# Changing a nanobody against a fibronectin type III domain

The target is a fibronectin type III domain protein from Archangiaceae, and the sequence shown may be just one domain of it.

Target sequence: MDNLGPTVAITSPANGSSVFLSTAIQATAADNNAVTQVVFYDGATVIGTDTSAPYSLNWSTLFVSKGQHTLTARATDSAGNVTTSAPVVVTVH

Starting nanobody: QVQLQESGGGSVQAGGSLKLSCAASGRTSSLDFMGWFRQAPGQDREFVATIARDGDASYADSVKGRFTISRDNAKNTGYLQMNSLKPEDTAVYYCAALDYYRDRGDDFKIYWGQGTQVTVSS

Here is the predicted structure of the unmutated complex.
Amino acid sequence: MDNLGPTVAITSPANGSSVFLSTAIQATAADNNAVTQVVFYDGATVIGTDTSAPYSLNWSTLFVSKGQHTLTARATDSAGNVTTSAPVVVTVH
Amino acid sequence: QVQLQESGGGSVQAGGSLKLSCAASGRTSSLDFMGWFRQAPGQDREFVATIARDGDASYADSVKGRFTISRDNAKNTGYLQMNSLKPEDTAVYYCAALDYYRDRGDDFKIYWGQGTQVTVSS
Repeated sequence: MDNLGPTVAITSPANGSSVFLSTAIQATAADNNAVTQVVFYDGATVIGTDTSAPYSLNWSTLFVSKGQHTLTARATDSAGNVTTSAPVVVTVH
Repeated sequence: QVQLQESGGGSVQAGGSLKLSCAASGRTSSLDFMGWFRQAPGQDREFVATIARDGDASYADSVKGRFTISRDNAKNTGYLQMNSLKPEDTAVYYCAALDYYRDRGDDFKIYWGQGTQVTVSS
């Protein structure tokens, strides 16, 4: 039995991009077992959870400091395996 | 609908302290973030501090180390403890709250209070 964790990646916004007001954070996640959730993070802070594809969050930047923010997505599959995406660094204006 | 009511504003001498409160009422079952913003005369409204439902907080550089944001989720109330106040902290302070509408994961709602005046004299 191949017990690989899910794949997950943030597809929008692009790494290195600028964000103002709000933006959709979009992720893809896939696994041999069903993906049960994707959790979106700004640094260590959970900003949203989506339990069904398409995985997205309309992220308001009103409540965050200006400057660089590191976004990640964490996918969990039905076997309990967890994978964290590569970081996406954005600049909030 | 959620309504926010600030309290705790007033006048204080430089070096003093004030604690602001923001009571949320209405459909308050989940407020993902609560925060404080301020607006001085002739200036744009600026971010002061925000706190997530799990207690994780972020601050504007100008207030770090002097202000502490907190929240009591059971009371749907946020707080801003302001220490070592300076005249440049003089502003109307606004409470705000953000609710991510999770049914589709693609909407949010921002609620604003009416503001409370903070005046710091030298």

The site spans target strand residues Ser22, Asp42, Thr45 to Ile47, Thr49, Asp50, Ser56 to Ser60 and His69, plus loop residues Ser52 to Pro54 and Leu62 to Ser65.

All structures and binding outcomes here are computed by a model, and none is measured in an assay. Each variant is compared with the template, the best design so far, and replaces it only by ranking better. Every change is in the binder, whose residues are numbered sequentially rather than by an antibody scheme.

## L98D and D106Y

Problem: What happens when L98D and D106Y move a negative charge within CDR3?

Solution: The variant ranks worse. Neither it nor the starting nanobody has a reliable placement on the target, so contacts cannot explain the difference.

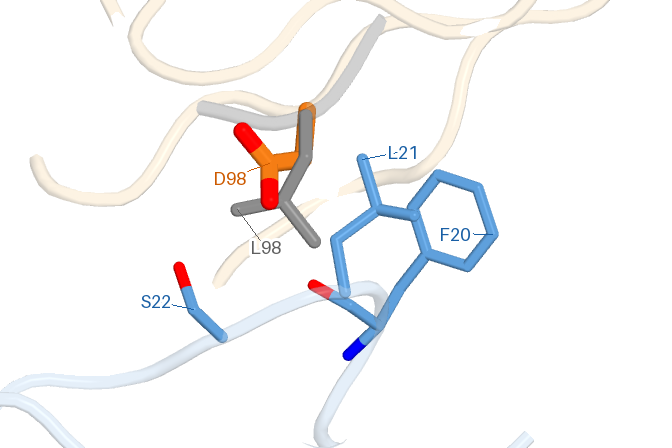
L98D near target Phe20, Leu21 and Ser22, with the old binder overlaid on the new pose; old side chains are gray, new ones orange and target residues blue. Each close-up shows one of several predicted models, with close polar atoms joined by dashes; the text follows the consensus of the predictions, so the two can differ.

## G35Y, A97L and G105R

Problem: How do larger side chains fare, with G35Y in CDR1 and A97L and G105R in CDR3?

Solution: The variant underperforms in silico. Its position on the target remains uncertain, and the effects of the three enlargements cannot be separated.

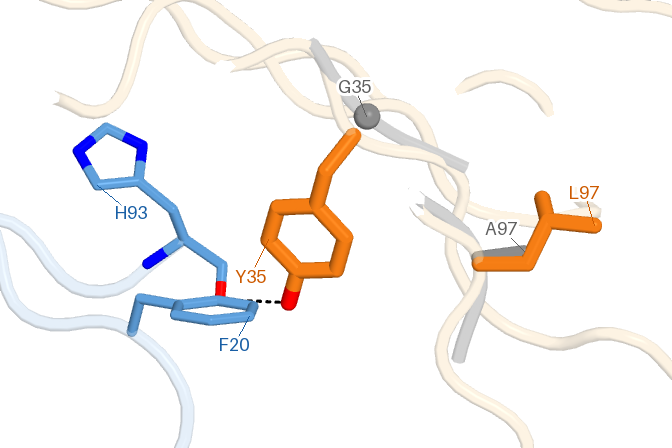
G35Y and A97L near target Phe20 and His93, with the old binder overlaid on the new pose.

## D56E, L98F and R104D

Problem: What comes of D56E in CDR2 with L98F and R104D in CDR3?

Solution: The set is predicted to weaken binding. It lengthens an acid, adds a ring and reverses a charge, but yields no dependable pose to interpret.

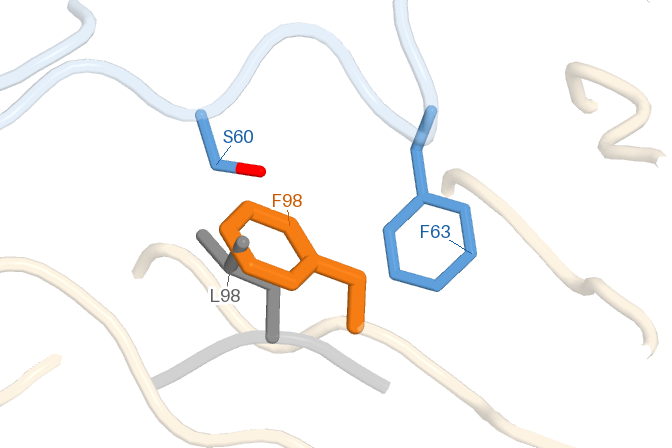
L98F near target Ser60 and Phe63.

## D54L, R102D and F108Y

Problem: How does D54L in CDR2 combine with R102D and F108Y in CDR3?

Solution: This variant ranks worse, again without a trustworthy binding mode. The starting nanobody is still the template.

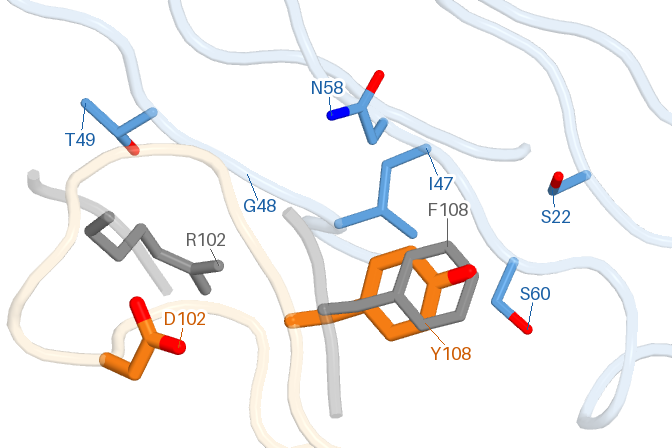
F108Y and R102D near target Ser22, Thr49, Asn58 and Ser60.

## D54L, D56G and D106M

Problem: What if three aspartates go, through D54L and D56G in CDR2 and D106M in CDR3?

Solution: The modelled interface improves, and this variant becomes the template. A defined pose appears, in which binder Met106 packs against target Thr49, Asp50 and Leu57 and makes a backbone-to-backbone hydrogen bond with target Asn58. Binder Gly56 only grazes target Thr45, and binder Leu54 has no consistent contact.

A flexible, neutral methionine plausibly suits a spot between a leucine and an acid better than aspartate does. Still, the three changes arrive together and share the credit.

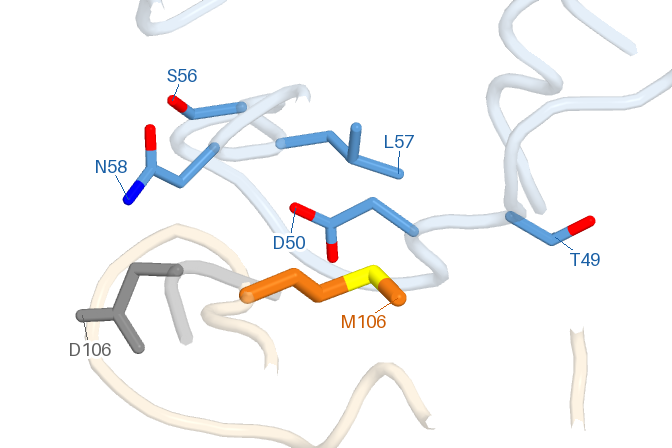
D106M near target Thr49, Asp50, Leu57 and Asn58.

## G35R, G56S and G105D

Problem: What follows when G35R, G56S and G105D replace one glycine in each CDR?

Solution: The variant ranks far worse and loses the defined pose. In the template these glycines lightly touch the target: Gly35 at Phe63, Gly56 at Thr45, and Gly105 at Asp50 and Ser56. Arginine may crowd the target's ring, or aspartate may repel its acid, but neither effect is isolated.

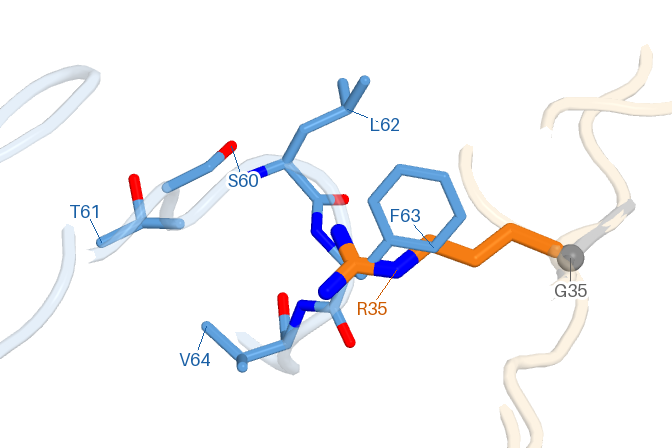
G35R near target Leu62, Phe63 and Val64, overlaid on the template's pose.

## A57T

Problem: What does A57T, a small enlargement in CDR2, do alone?

Solution: It is predicted to stabilize the complex greatly and joins the template. Neither alanine nor threonine here contacts the target consistently, and the gains appear in CDR3. Binder Arg102 forms a salt bridge with target Asp50 and a hydrogen bond to the backbone of target Ser52. Binder Met106 adds a backbone-to-backbone bond with target Ser56.

The branched threonine may adjust how the binder sits, although the contacts do not show how.

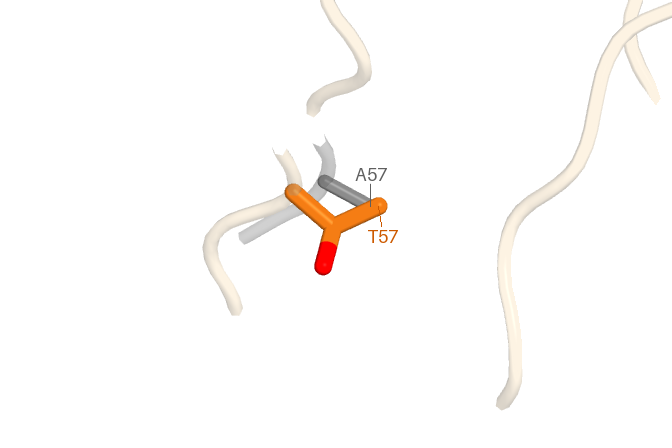
A57T, with no target residue close enough to draw.

## R102D, D107Y and F108Y

Problem: How does CDR3 respond to R102D, D107Y and F108Y?

Solution: The modelled interface deteriorates sharply, leaving no reliable pose. R102D puts an acid where arginine pairs with target Asp50, which probably turns attraction into repulsion. However, the variant also replaces binder Asp107, which hydrogen-bonds to target Asn58, and binder Phe108, which rests on target Ser22, Asn58 and Ser60. Any of the three could contribute.

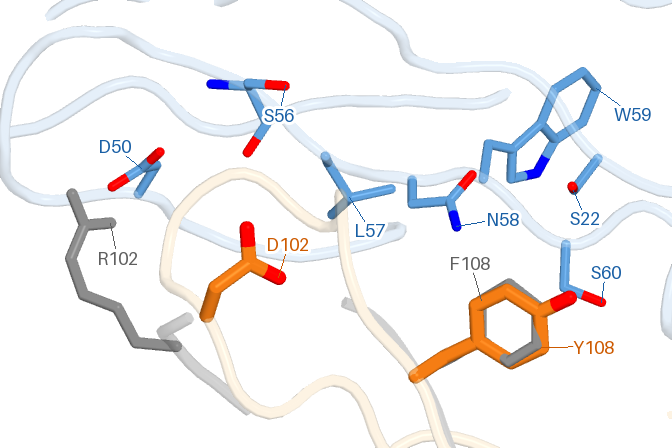
F108Y and R102D near target Ser22, Asp50, Asn58 and Ser60, overlaid on the template's pose.

## F33Y and Y100F

Problem: What if F33Y adds a hydroxyl in CDR1 while Y100F removes one in CDR3?

Solution: The pair is predicted to weaken binding greatly, and the pose becomes uncertain. In the template, binder Phe33 packs against target Thr45, Ile47 and Phe63. Binder Tyr100 lies on target Ile47 and Leu57 and hydrogen-bonds to the target backbone at Asn58 and Ser60. The exchange may bury a hydroxyl among nonpolar groups, remove a useful one, or both.

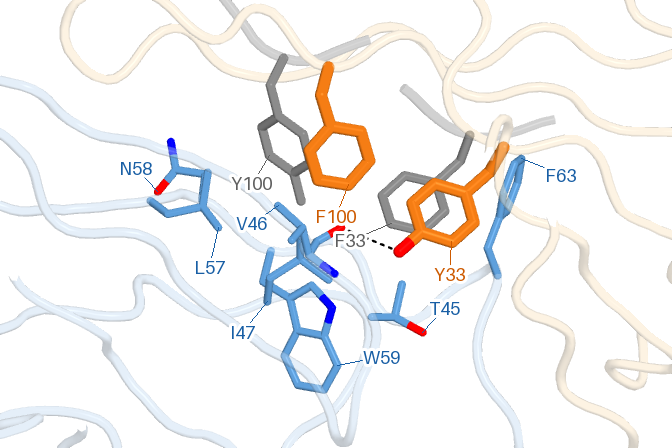
F33Y and Y100F near target Thr45, Ile47, Leu57, Asn58 and Phe63.

## F33V and G105E

Problem: What is the effect of F33V in CDR1 with G105E in CDR3?

Solution: The variant underperforms by a wide margin in silico and has no settled placement. Valine offers less surface to target Thr45, Ile47 and Phe63, while glutamate adds negative charge near target Asp50. This pair alone cannot show which matters.

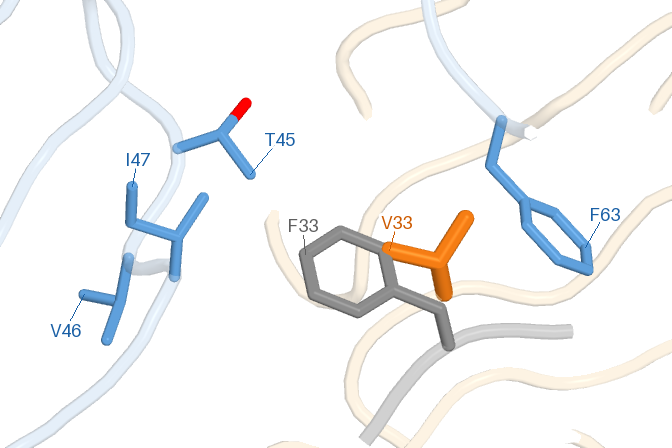
F33V near target Thr45, Ile47 and Phe63.

## Y100L

Problem: How does leucine compare with tyrosine in the CDR3 change Y100L?

Solution: It is predicted to destabilize the complex severely, and the pose is lost. Leucine is nonpolar enough for target Ile47 and Leu57, but its side chain cannot hydrogen-bond to the target backbone at Asn58 and Ser60. The position seems to need tyrosine's ring, its hydroxyl, or both.

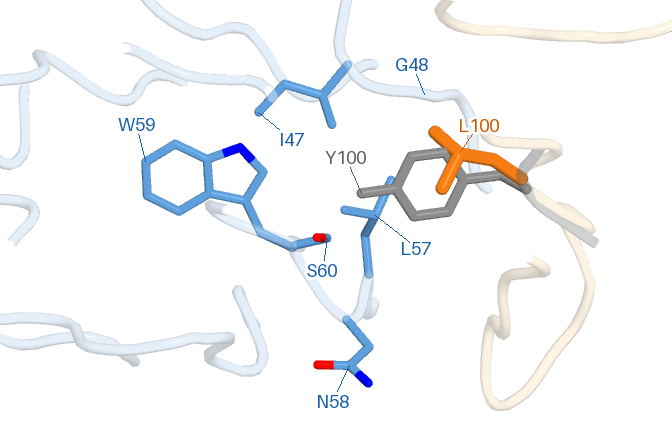
Y100L near target Ile47, Leu57, Asn58 and Ser60, overlaid on the template's pose.

## F33V

Problem: What does F33V do in CDR1 without an accompanying change?

Solution: It ranks far worse, again with no dependable pose, so G105E is not needed to explain the earlier drop. Valine is probably too short to bridge target Thr45, Ile47 and Phe63 as phenylalanine does.

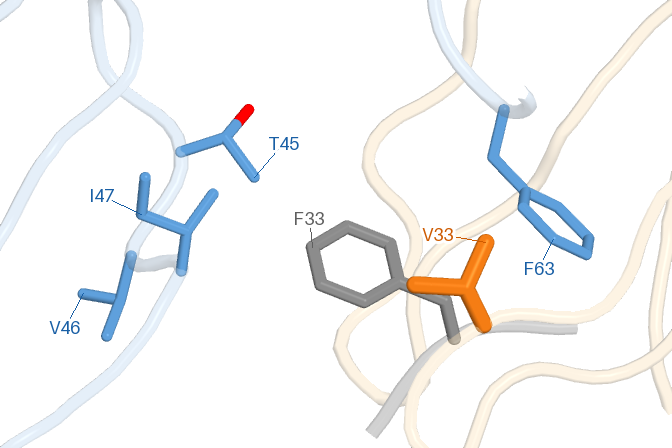
F33V near target Thr45, Ile47 and Phe63.

## G105T

Problem: What happens when G105T gives this CDR3 position a small, neutral side chain?

Solution: The modelled interface deteriorates greatly. Glycine brushes target Asp50 and Ser56, whereas threonine makes no lasting contact. Binder Arg104 takes over the salt bridge to target Asp50 from binder Arg102 and bonds to the backbone of target Pro54. Meanwhile, binder Phe33 loses its packing on target Ile47, and binder Tyr100 loses its bond to target Ser60.

Glycine probably permits a loop shape that threonine resists, and the new contacts do not appear to compensate.

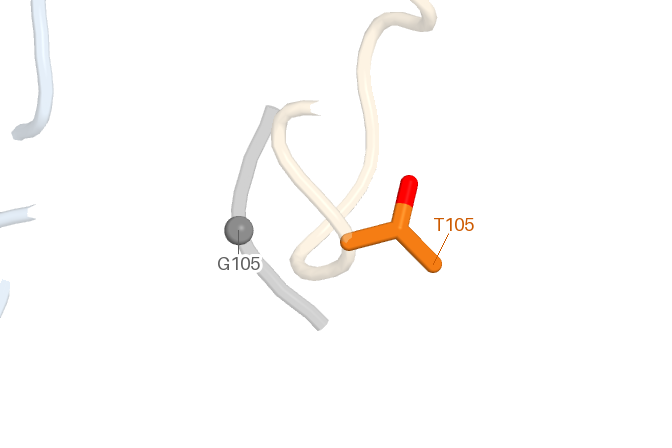
G105T, with the old binder overlaid on the new pose and no target residue close enough to draw.

## S58N, Y100H and F108I

Problem: How does S58N in CDR2 fare with Y100H and F108I in CDR3?

Solution: The variant is predicted to weaken binding substantially, and its placement is unclear. Binder Ser58 only skims target Ser65, so the loss more likely reflects the two aromatic residues that meet target Asn58 and Ser60. Histidine lacks tyrosine's reach and isoleucine lacks a flat face, though neither is tested separately.

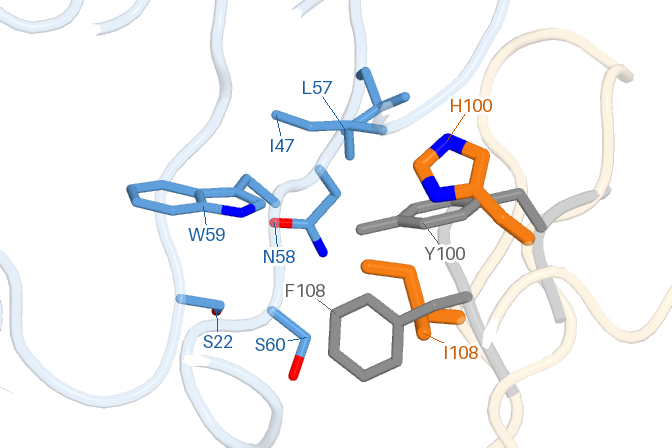
Y100H and F108I near target Ser22, Ile47, Asn58 and Ser60, overlaid on the template's pose.

## F33L

Problem: What about F33L, which places a larger aliphatic side chain than valine in CDR1?

Solution: It ranks far worse, with no reliable pose. Since leucine and valine each cause a large drop alone, nonpolar character seems insufficient. The patch of target Thr45, Ile47 and Phe63 probably calls for a broad, flat ring.

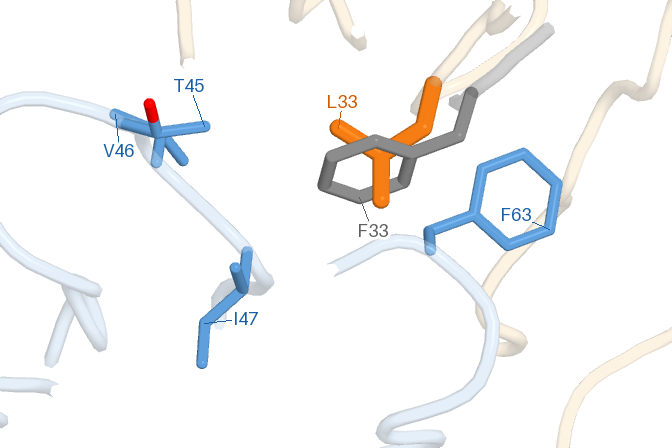
F33L near target Thr45, Ile47 and Phe63.

## M34Y

Problem: What does M34Y do at the neighboring CDR1 position?

Solution: The variant ranks about the same, and the template stays. Methionine and tyrosine both make only glancing contact with target Phe63, suggesting that this side chain contributes little to the interface.

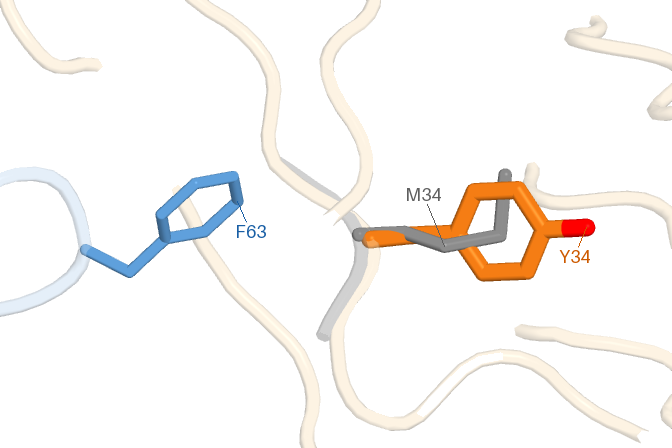
M34Y near target Phe63.

## L98D and M106S

Problem: What if L98D and M106S make two CDR3 positions polar?

Solution: The pair is predicted to destabilize the complex greatly, and the pose is no longer defined. In the template, binder Leu98 packs against target Phe63, and binder Met106 against target Asp50 and Leu57. Aspartate is probably costly to bury beside a ring. Serine could keep the backbone bonds to target Ser56 and Asn58, but offers little packing. Their separate costs are unknown.

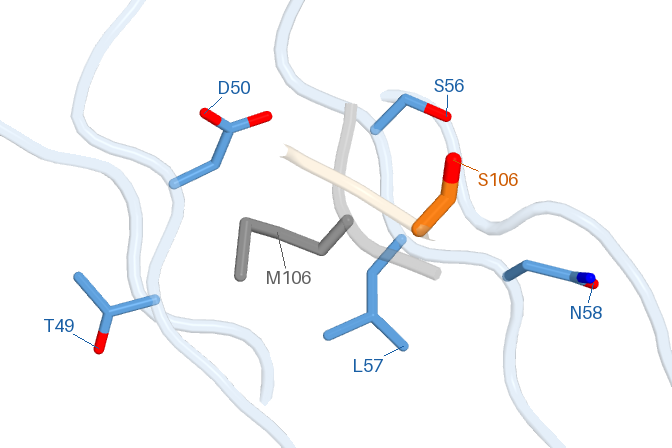
M106S near target Asp50, Ser56, Leu57 and Asn58, overlaid on the template's pose.

## Y100H, R102G and M106F

Problem: What results from Y100H, R102G and M106F together in CDR3?

Solution: The variant underperforms heavily in silico and lacks a credible pose. Glycine cannot form the salt bridge to target Asp50, histidine may fall short of the target backbone that tyrosine reaches, and rigid phenylalanine may fit against target Leu57 less well than methionine. No single cause can be assigned.

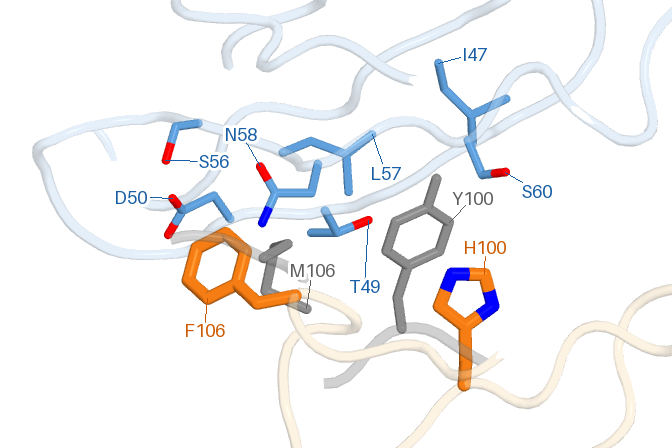
M106F and Y100H near target Ile47, Asp50, Leu57 and Asn58.

## S58D and Y59Q

Problem: How do the adjacent CDR2 changes S58D and Y59Q affect the design?

Solution: They are predicted to strengthen binding, and the variant becomes the template. Where serine only skims target Ser65, binder Asp58 hydrogen-bonds to both its side chain and its backbone, and packs against target Val64 and Ser65. Binder Gln59, like the tyrosine it replaces, just grazes target Ser65.

The new bonds plausibly outweigh two costs: binder Asp58 sits near the like-charged target Asp42, and binder Ile110 and Trp112 stop packing on target Leu62. The contacts point to S58D, but no variant isolates it.

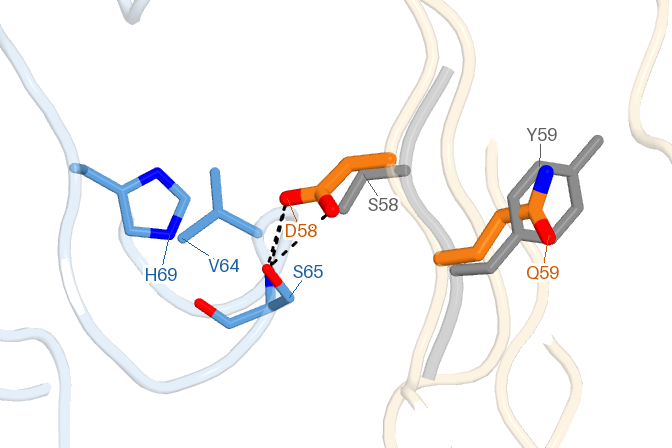
S58D and Y59Q near target Val64, Ser65 and His69.

## The overall best design

The best design carries D54L, D56G, A57T, S58D, Y59Q and D106M. It ranks far better than the starting nanobody, and its interface is predicted with confidence.

Final sequence: QVQLQESGGGSVQAGGSLKLSCAASGRTSSLDFMGWFRQAPGQDREFVATIARLGGTDQADSVKGRFTISRDNAKNTGYLQMNSLKPEDTAVYYCAALDYYRDRGMDFKIYWGQGTQVTVSS

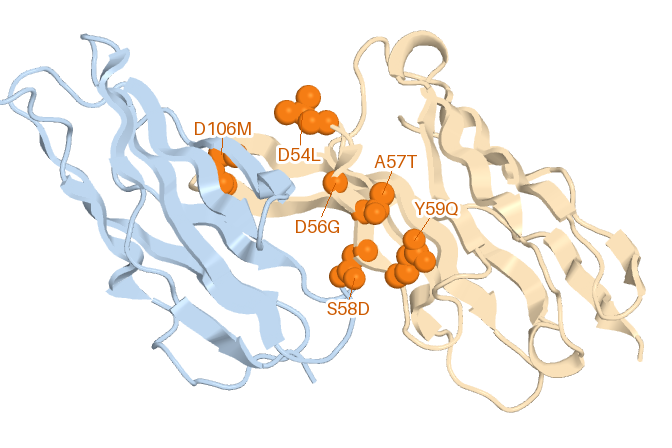
The whole final complex, with the target pale blue, the binder pale orange and side chains that differ from the start as orange spheres.

## What this target wants from a binder

The predictions favor a nonpolar pocket around target Phe63, formed by binder Phe33, Ala96, Leu98, Ile110, Thr50 and framework residues Phe37 and Phe47. Single changes best support phenylalanine at binder position 33, tyrosine at 100 for packing and backbone bonding, glycine at 105, and threonine at 57, which seems to act indirectly.

Evidence from combined changes also favors binder Met106 against target Leu57, a positive Arg102 opposite target Asp50, and Asp107 and Phe108 beside target Asn58. At binder position 58, a hydrogen-bond acceptor such as aspartate appears to suit target Ser65.

The predictions argue against aliphatic replacements for binder Phe33 or Tyr100 and against adding a side chain at 105. More tentatively, they disfavor acids facing target Asp50 and charged groups beside target Phe63.